# A nanobody against 6-carboxy-5,6,7,8-tetrahydropterin synthase

The starting design is a nanobody that sits on 6-carboxy-5,6,7,8-tetrahydropterin synthase mainly through CDR3, which pairs with a target strand and reaches the neighboring helices.

Target sequence: MYVRGEKMKVKIGKEFVWQMSHRLPFHKGLCSNIHGHTYKLRVSIVGEPDENGFLIDFYELMSAVQPIIDQLDHSFVVDSNDTEVIEFLRKNNFRYVIIPSTTTSENLAFWIANQIVEKFQKYPNLEKLIVRFYETFDSFAEVELPLR

Starting design: QVQLQESGGGLVQAGGSLRLSCAASGRTFSLMNMGWYRQAPGKEREFVATINIDGDTNYADSVKGRFTISRDNAKNTVYLQMNSLKPEDTAVYYCAATTLYGSNDIRPRESWFFYWGQGTQVTVSS

Modelled complex:
Amino acid sequence: MYVRGEKMKVKIGKEFVWQMSHRLPFHKGLCSNIHGHTYKLRVSIVGEPDENGFLIDFYELMSAVQPIIDQLDHSFVVDSNDTEVIEFLRKNNFRYVIIPSTTTSENLAFWIANQIVEKFQKYPNLEKLIVRFYETFDSFAEVELPLR
Amino acid sequence: QVQLQESGGGLVQAGGSLRLSCAASGRTFSLMNMGWYRQAPGKEREFVATINIDGDTNYADSVKGRFTISRDNAKNTVYLQMNSLKPEDTAVYYCAATTLYGSNDIRPRESWFFYWGQGTQVTVSS
Repeated sequence: MYVRGEKMKVKIGKEFVWQMSHRLPFHKGLCSNIHGHTYKLRVSIVGEPDENGFLIDFYELMSAVQPIIDQLDHSFVVDSNDTEVIEFLRKNNFRYVIIPSTTTSENLAFWIANQIVEKFQKYPNLEKLIVRFYETFDSFAEVELPLR
Repeated sequence: QVQLQESGGGLVQAGGSLRLSCAASGRTFSLMNMGWYRQAPGKEREFVATINIDGDTNYADSVKGRFTISRDNAKNTVYLQMNSLKPEDTAVYYCAATTLYGSNDIRPRESWFFYWGQGTQVTVSS
């Protein structure tokens, strides 16, 4: 579809919500304590609709993302360098996920985007993946990755 | 970020052997549960083997007794020794890794794995 001789770009997205705990051991305020959030993630893709008017089916978008959300849900997300918390989690057989960085919103947004980006690269009409990661209802970090 | 690179694939006659290797980048290999998956043309990707950080292994029924998964933490490498190969073993083999812990789920699921290699082709001729 063309408007004024240019291809039309469309964005679609889906939001995901889960519960997860963490801490920022370097933090000089309260975030150095173990605490949790109700996180929200908005995953958006941008591209040109196909001949049927779709970027992709919403079920395909959900199927690409829901598995990582399911693994994070009700877990402790922990920096690989936070060895004291890792030992505590392991010793007590709690549910946890280790990432190779501090668990800031910026780093979590980036980590999640990298877990899912490849699932969208197989669609030739998609150009961009946008991952917006909310730590609270109104505070977020956002990552954009090219698909082409 | 963790990156996985498979090697050791190729063409082999039925009854033969191959050893696949998967080198992991990054400093977290000793904290990773590792696995192998495979995908034949026109089929869904399927579980082959896993090895956890303690060295405990698990295998798909179709490969038990023929395949052995092992790991070398000093070299950041996981291996899949494949013996008595059959044409049915023809597939792209993927290395996978996860840092998810503390689950009651005893079945190895594809969705457990956060990191995946690009795959290496194994072709077993009759």

Numbering is sequential along each chain, with no antibody scheme. Binder T99 and Y101 form backbone hydrogen bonds with target I98 and Y96, respectively. Binder L100, F114 and Y115 meet the helices, while L31 in CDR1 rests against target S80 and I98. Every structure and outcome here is a computational prediction, not a lab measurement.

## The aromatic residues of CDR3

The first candidate is Y101→W. Besides pairing with the strand, this binder tyrosine lies against target Y96 and I98. Predicted binding is weaker than in the starting design. The variant has no reliable pose, so the reason is a guess: the larger indole may fit poorly beside the paired backbones.

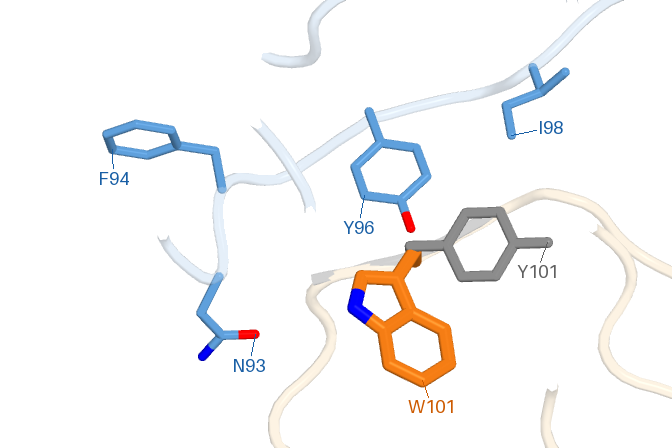
Y101→W, with the old side chain in gray, the new one in orange, and target N93, F94, Y96 and I98 in blue. In every panel, a dashed line is a polar contact in that particular model; the text follows the consensus of the predictions, so the two can differ.

F114→Y adds a hydroxyl to a binder ring nestled among target I68, Q71, V97 and W111. The modelled effect on binding is detrimental. No dependable contacts emerge, but this largely nonpolar patch plausibly offers a buried hydroxyl little compensation for losing water.

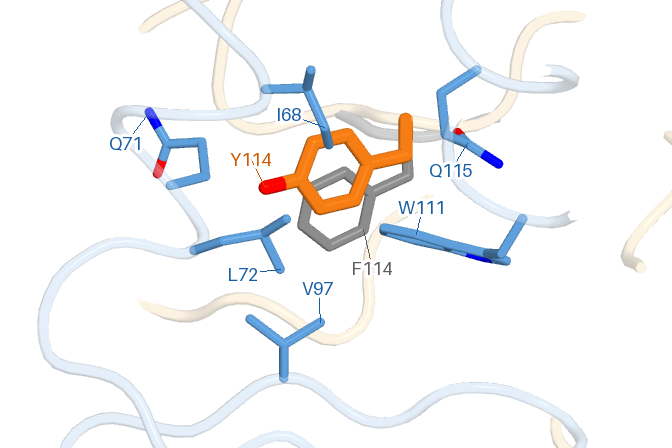
F114→Y, overlaid on the earlier pose, with target I68, Q71, V97 and W111.

Y115→F removes the hydroxyl from a binder tyrosine that hydrogen-bonds to target W111. Predicted affinity falls. The binder's placement becomes uncertain, and the loss of that hydrogen bond is the simplest explanation.

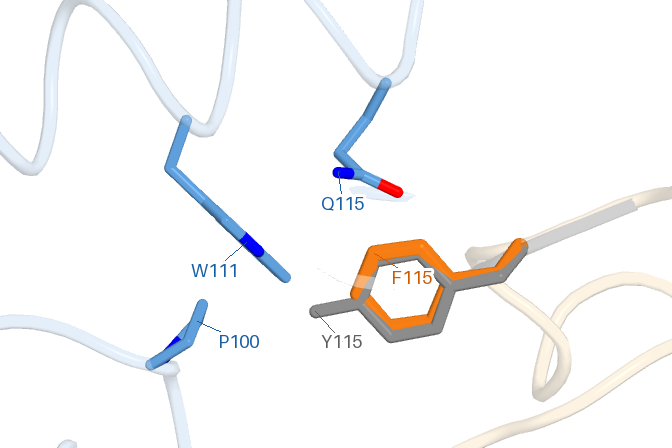
Y115→F, overlaid on the earlier pose, with target P100, W111 and Q115.

F114→W puts a larger aromatic where the binder's phenylalanine meets target I68, Q71, V97 and W111. This variant is expected to bind more weakly than the start. It finds no convincing pose, perhaps because the space is too tight for a double ring.

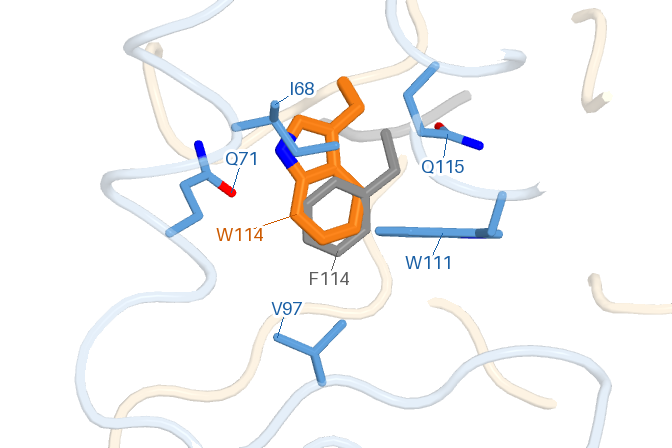
F114→W among target I68, Q71, V97 and W111.

F114→S trades the same ring, on the same target patch, for a small polar side chain. The computed effect is unfavorable, so the start remains the best design so far. The new geometry is unclear, but serine presumably leaves the hydrophobic surface uncovered.

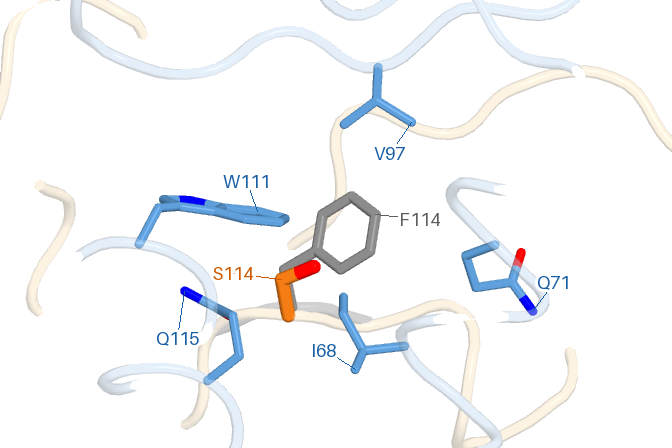
F114→S, overlaid on the earlier pose, with target I68, Q71, V97 and W111.

## Polar side chains on the target's helices

W112→D replaces a binder tryptophan that only grazes target Q71. Predicted affinity rises, and the substitution is carried forward. D112 hydrogen-bonds to Q71, suggesting that the glutamine's amide is better served by a compact acceptor than by a big, loosely placed ring.

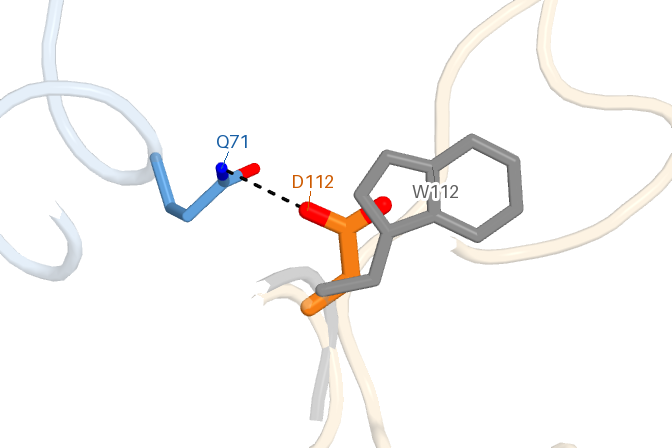
W112→D beside target Q71.

D54→S, in CDR2, changes an aspartate that forms a salt bridge with target R90. Modelled binding is about as strong as in the best design so far, which keeps D54. Serine makes no lasting target contact, so the bridge seems to contribute little, as is common when water competes for both charges.

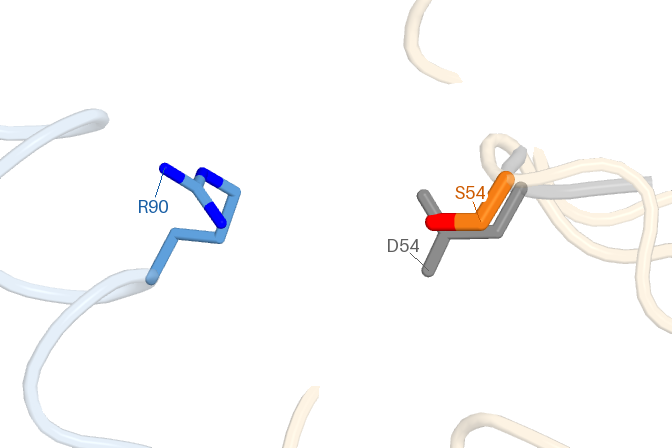
D54→S beside target R90.

## The paired strand and its surroundings

Y101→V puts a short, branched side chain where the binder's ring lies on target Y96 and I98. The predicted effect is strongly detrimental, and no trustworthy pose remains. Valine can make the same backbone hydrogen bonds in principle, so, taken with the tryptophan result, this suggests that tyrosine's particular shape or hydroxyl matters.

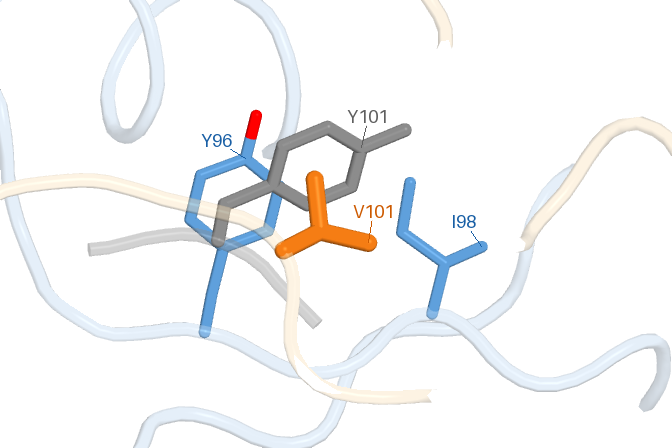
Y101→V with target Y96 and I98.

F114→L offers target I68, Q71, V97 and W111 an aliphatic side chain in place of the binder's ring. Computed affinity falls sharply, and the binder cannot be placed with confidence. Hydrophobicity alone is apparently insufficient: all four replacements point to a site suited to a flat, nonpolar ring of phenylalanine's size.

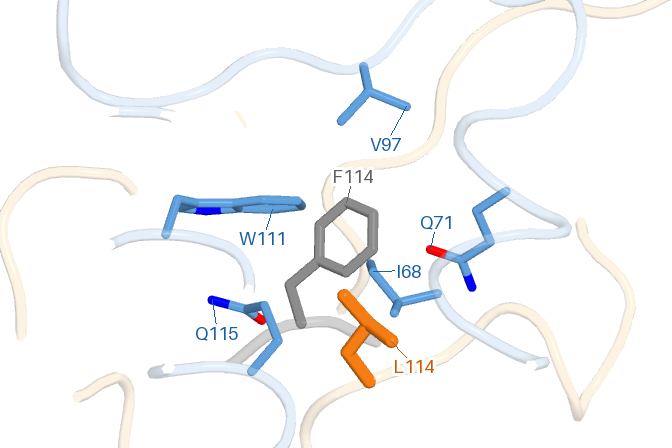
F114→L among target I68, Q71, V97 and W111.

T99→D alters a binder threonine that pairs with target I98, packs against it and makes a further hydrogen bond to its backbone. Predicted binding is far weaker than in the best design so far. There is no reliable pose to inspect, but aspartate lacks threonine's hydroxyl donor and methyl group, and may force a charge against the strand.

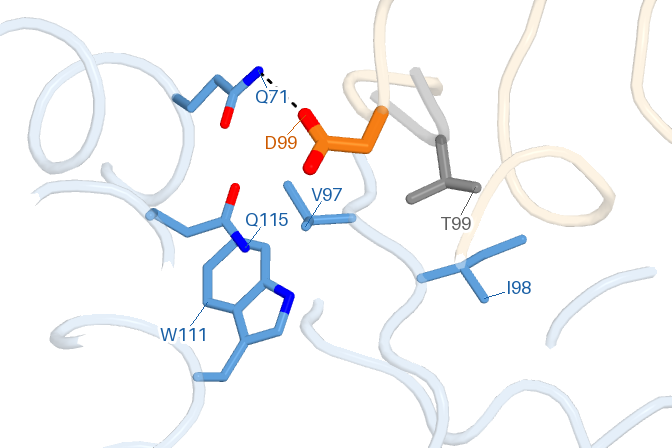
T99→D with target Q71, V97, I98 and W111.

R27→H changes a CDR1 arginine that has no persistent contact with the target. The modelled effect is essentially neutral, and R27 stays. Histidine finds no steady partner either, which fits a position outside the working interface.

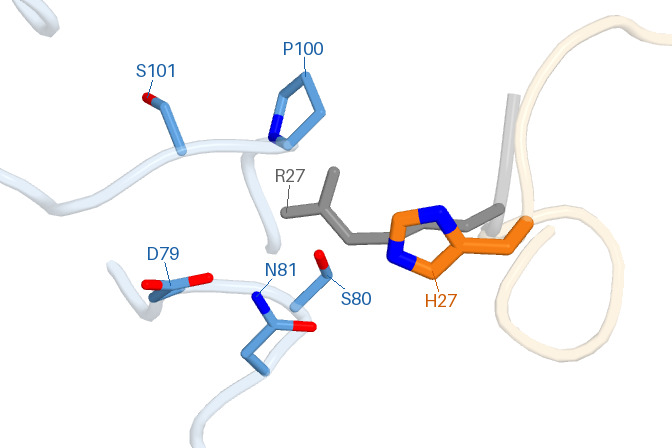
R27→H with target D79, S80 and N81.

## Around the target's N93–R95 loop

S103→P replaces a binder serine that just brushes target N93. Expected affinity rises, and P103 joins D112 in the best design so far. The proline sits against target R95, probably adding useful packing, and its restricted backbone may also steady CDR3.

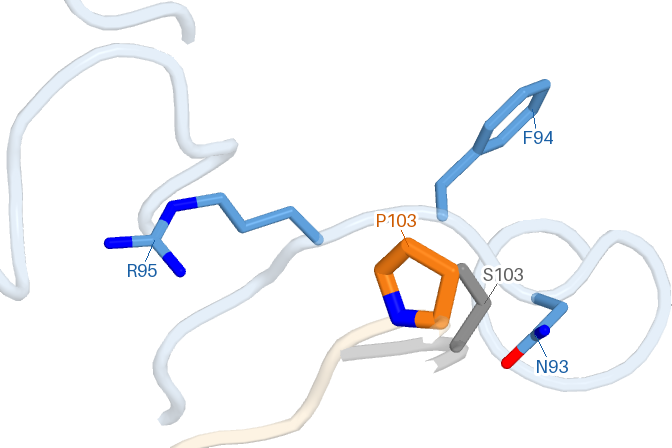
S103→P with target N93, F94 and R95.

G102→D adds a side chain where the binder makes only glancing contact with target N93, F94 and R95. Predicted binding is far stronger than in the best design so far, and the substitution is kept.

D102 forms a salt bridge with target R95, and other contacts shift too. Binder T28 now touches target S80, and binder L31 reaches target I86. Binder Y101 gains a hydrogen bond to target N93 while giving up its packing against I98. The charge pair is the likely driver, though the wider resettling may contribute.

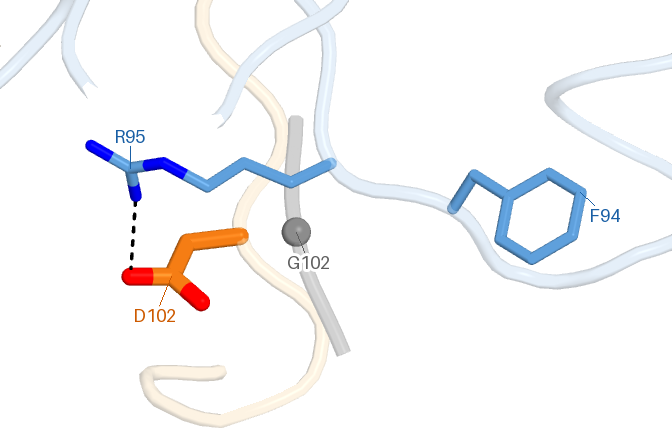
G102→D with target F94 and R95.

D102→W exchanges the aspartate paired with target R95 for a large, neutral aromatic. The computed effect is strongly detrimental, so D102 stays. Tryptophan still lies against R95, but the salt bridge is gone, and binder F114 loses a contact with target Q115. Since aspartate outdoes both glycine and tryptophan, charge probably matters more here than filling space.

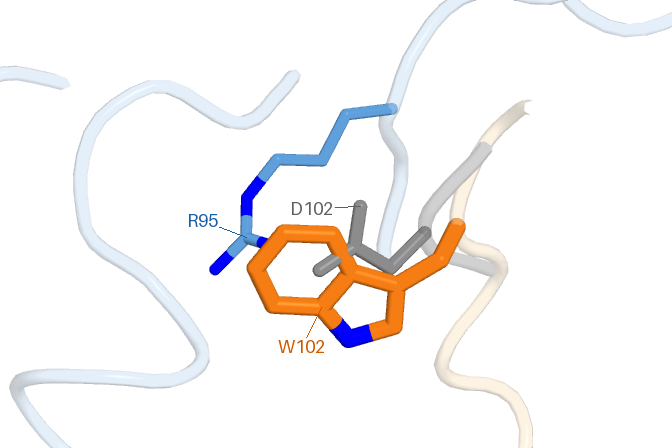
D102→W beside target R95.

## Between the strand and target Q71

L100→F enlarges a binder leucine that, in the best design so far, touches target Q71 and V97. Predicted affinity rises, and F100 is carried forward. The ring keeps both contacts and adds target R95, likely because its broad face spans a surface that leucine only partly covers.

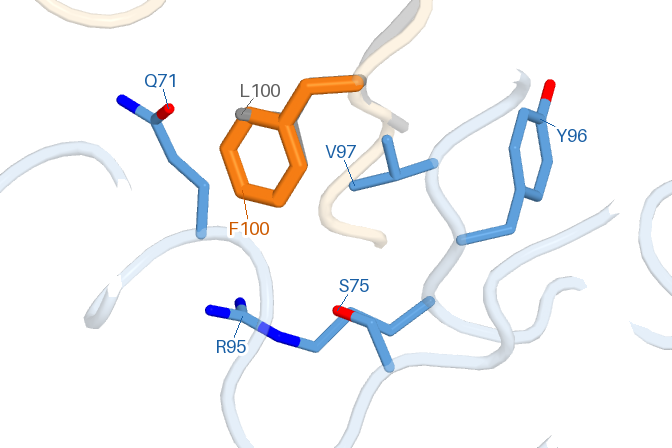
L100→F with target Q71, R95 and V97.

F100→H puts a smaller, more polar ring in place of the one spanning target Q71, R95 and V97. Modelled binding is weaker than in the best design so far. Histidine retains only the Q71 contact. Both leucine and phenylalanine reach V97, so nonpolar character seems to matter here alongside size.

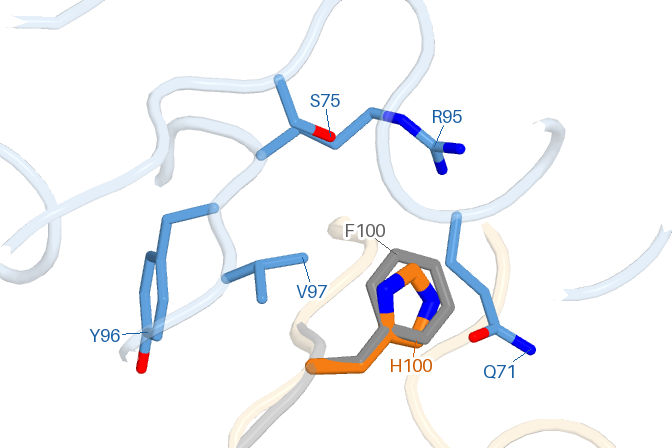
F100→H with target Q71, R95 and V97.

## The interface as a whole

The best design overall combines L100→F, G102→D, S103→P and W112→D, all in CDR3. It is predicted to bind far better than the start, and its interface is modelled with confidence.

Final design: QVQLQESGGGLVQAGGSLRLSCAASGRTFSLMNMGWYRQAPGKEREFVATINIDGDTNYADSVKGRFTISRDNAKNTVYLQMNSLKPEDTAVYYCAATTFYDPNDIRPRESDFFYWGQGTQVTVSS

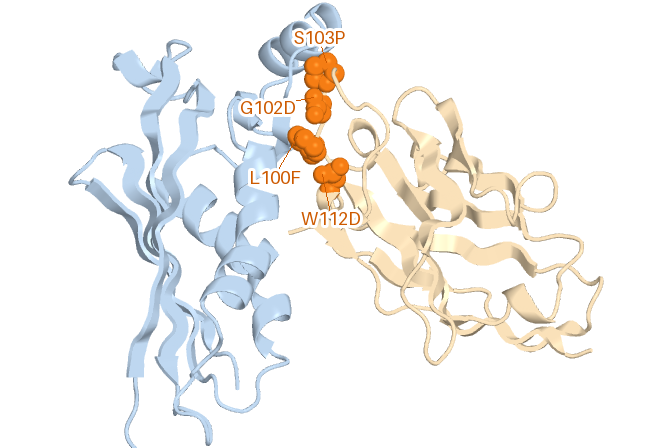
The final complex, with the target in pale blue, the binder in pale orange and the side chains that differ from the start as orange spheres.

The predictions favor a CDR3 that pairs with the target's Y96–I98 strand, using threonine at binder position 99 and tyrosine at 101. They also favor phenylalanine at 114 against target I68, V97 and W111, and tyrosine at 115 to hydrogen-bond with W111. Every substitution tried at these four positions weakens predicted binding, even the conservative ones.

Around that core, the preferred side chains complement target R95 and Q71. Binder position 102 does best with a negative charge for R95, 103 with a proline against the loop, 112 with a small hydrogen-bond acceptor for Q71, and 100 with a nonpolar ring spanning Q71, R95 and V97. Binder positions 27 and 54 tolerate the one substitution tried at each.

The predictions argue against resizing the binder's rings at 101 and 114, adding polarity at 100 or 114, placing aspartate at 99, dropping the hydroxyl at 115, or trading the charge at 102 for bulk.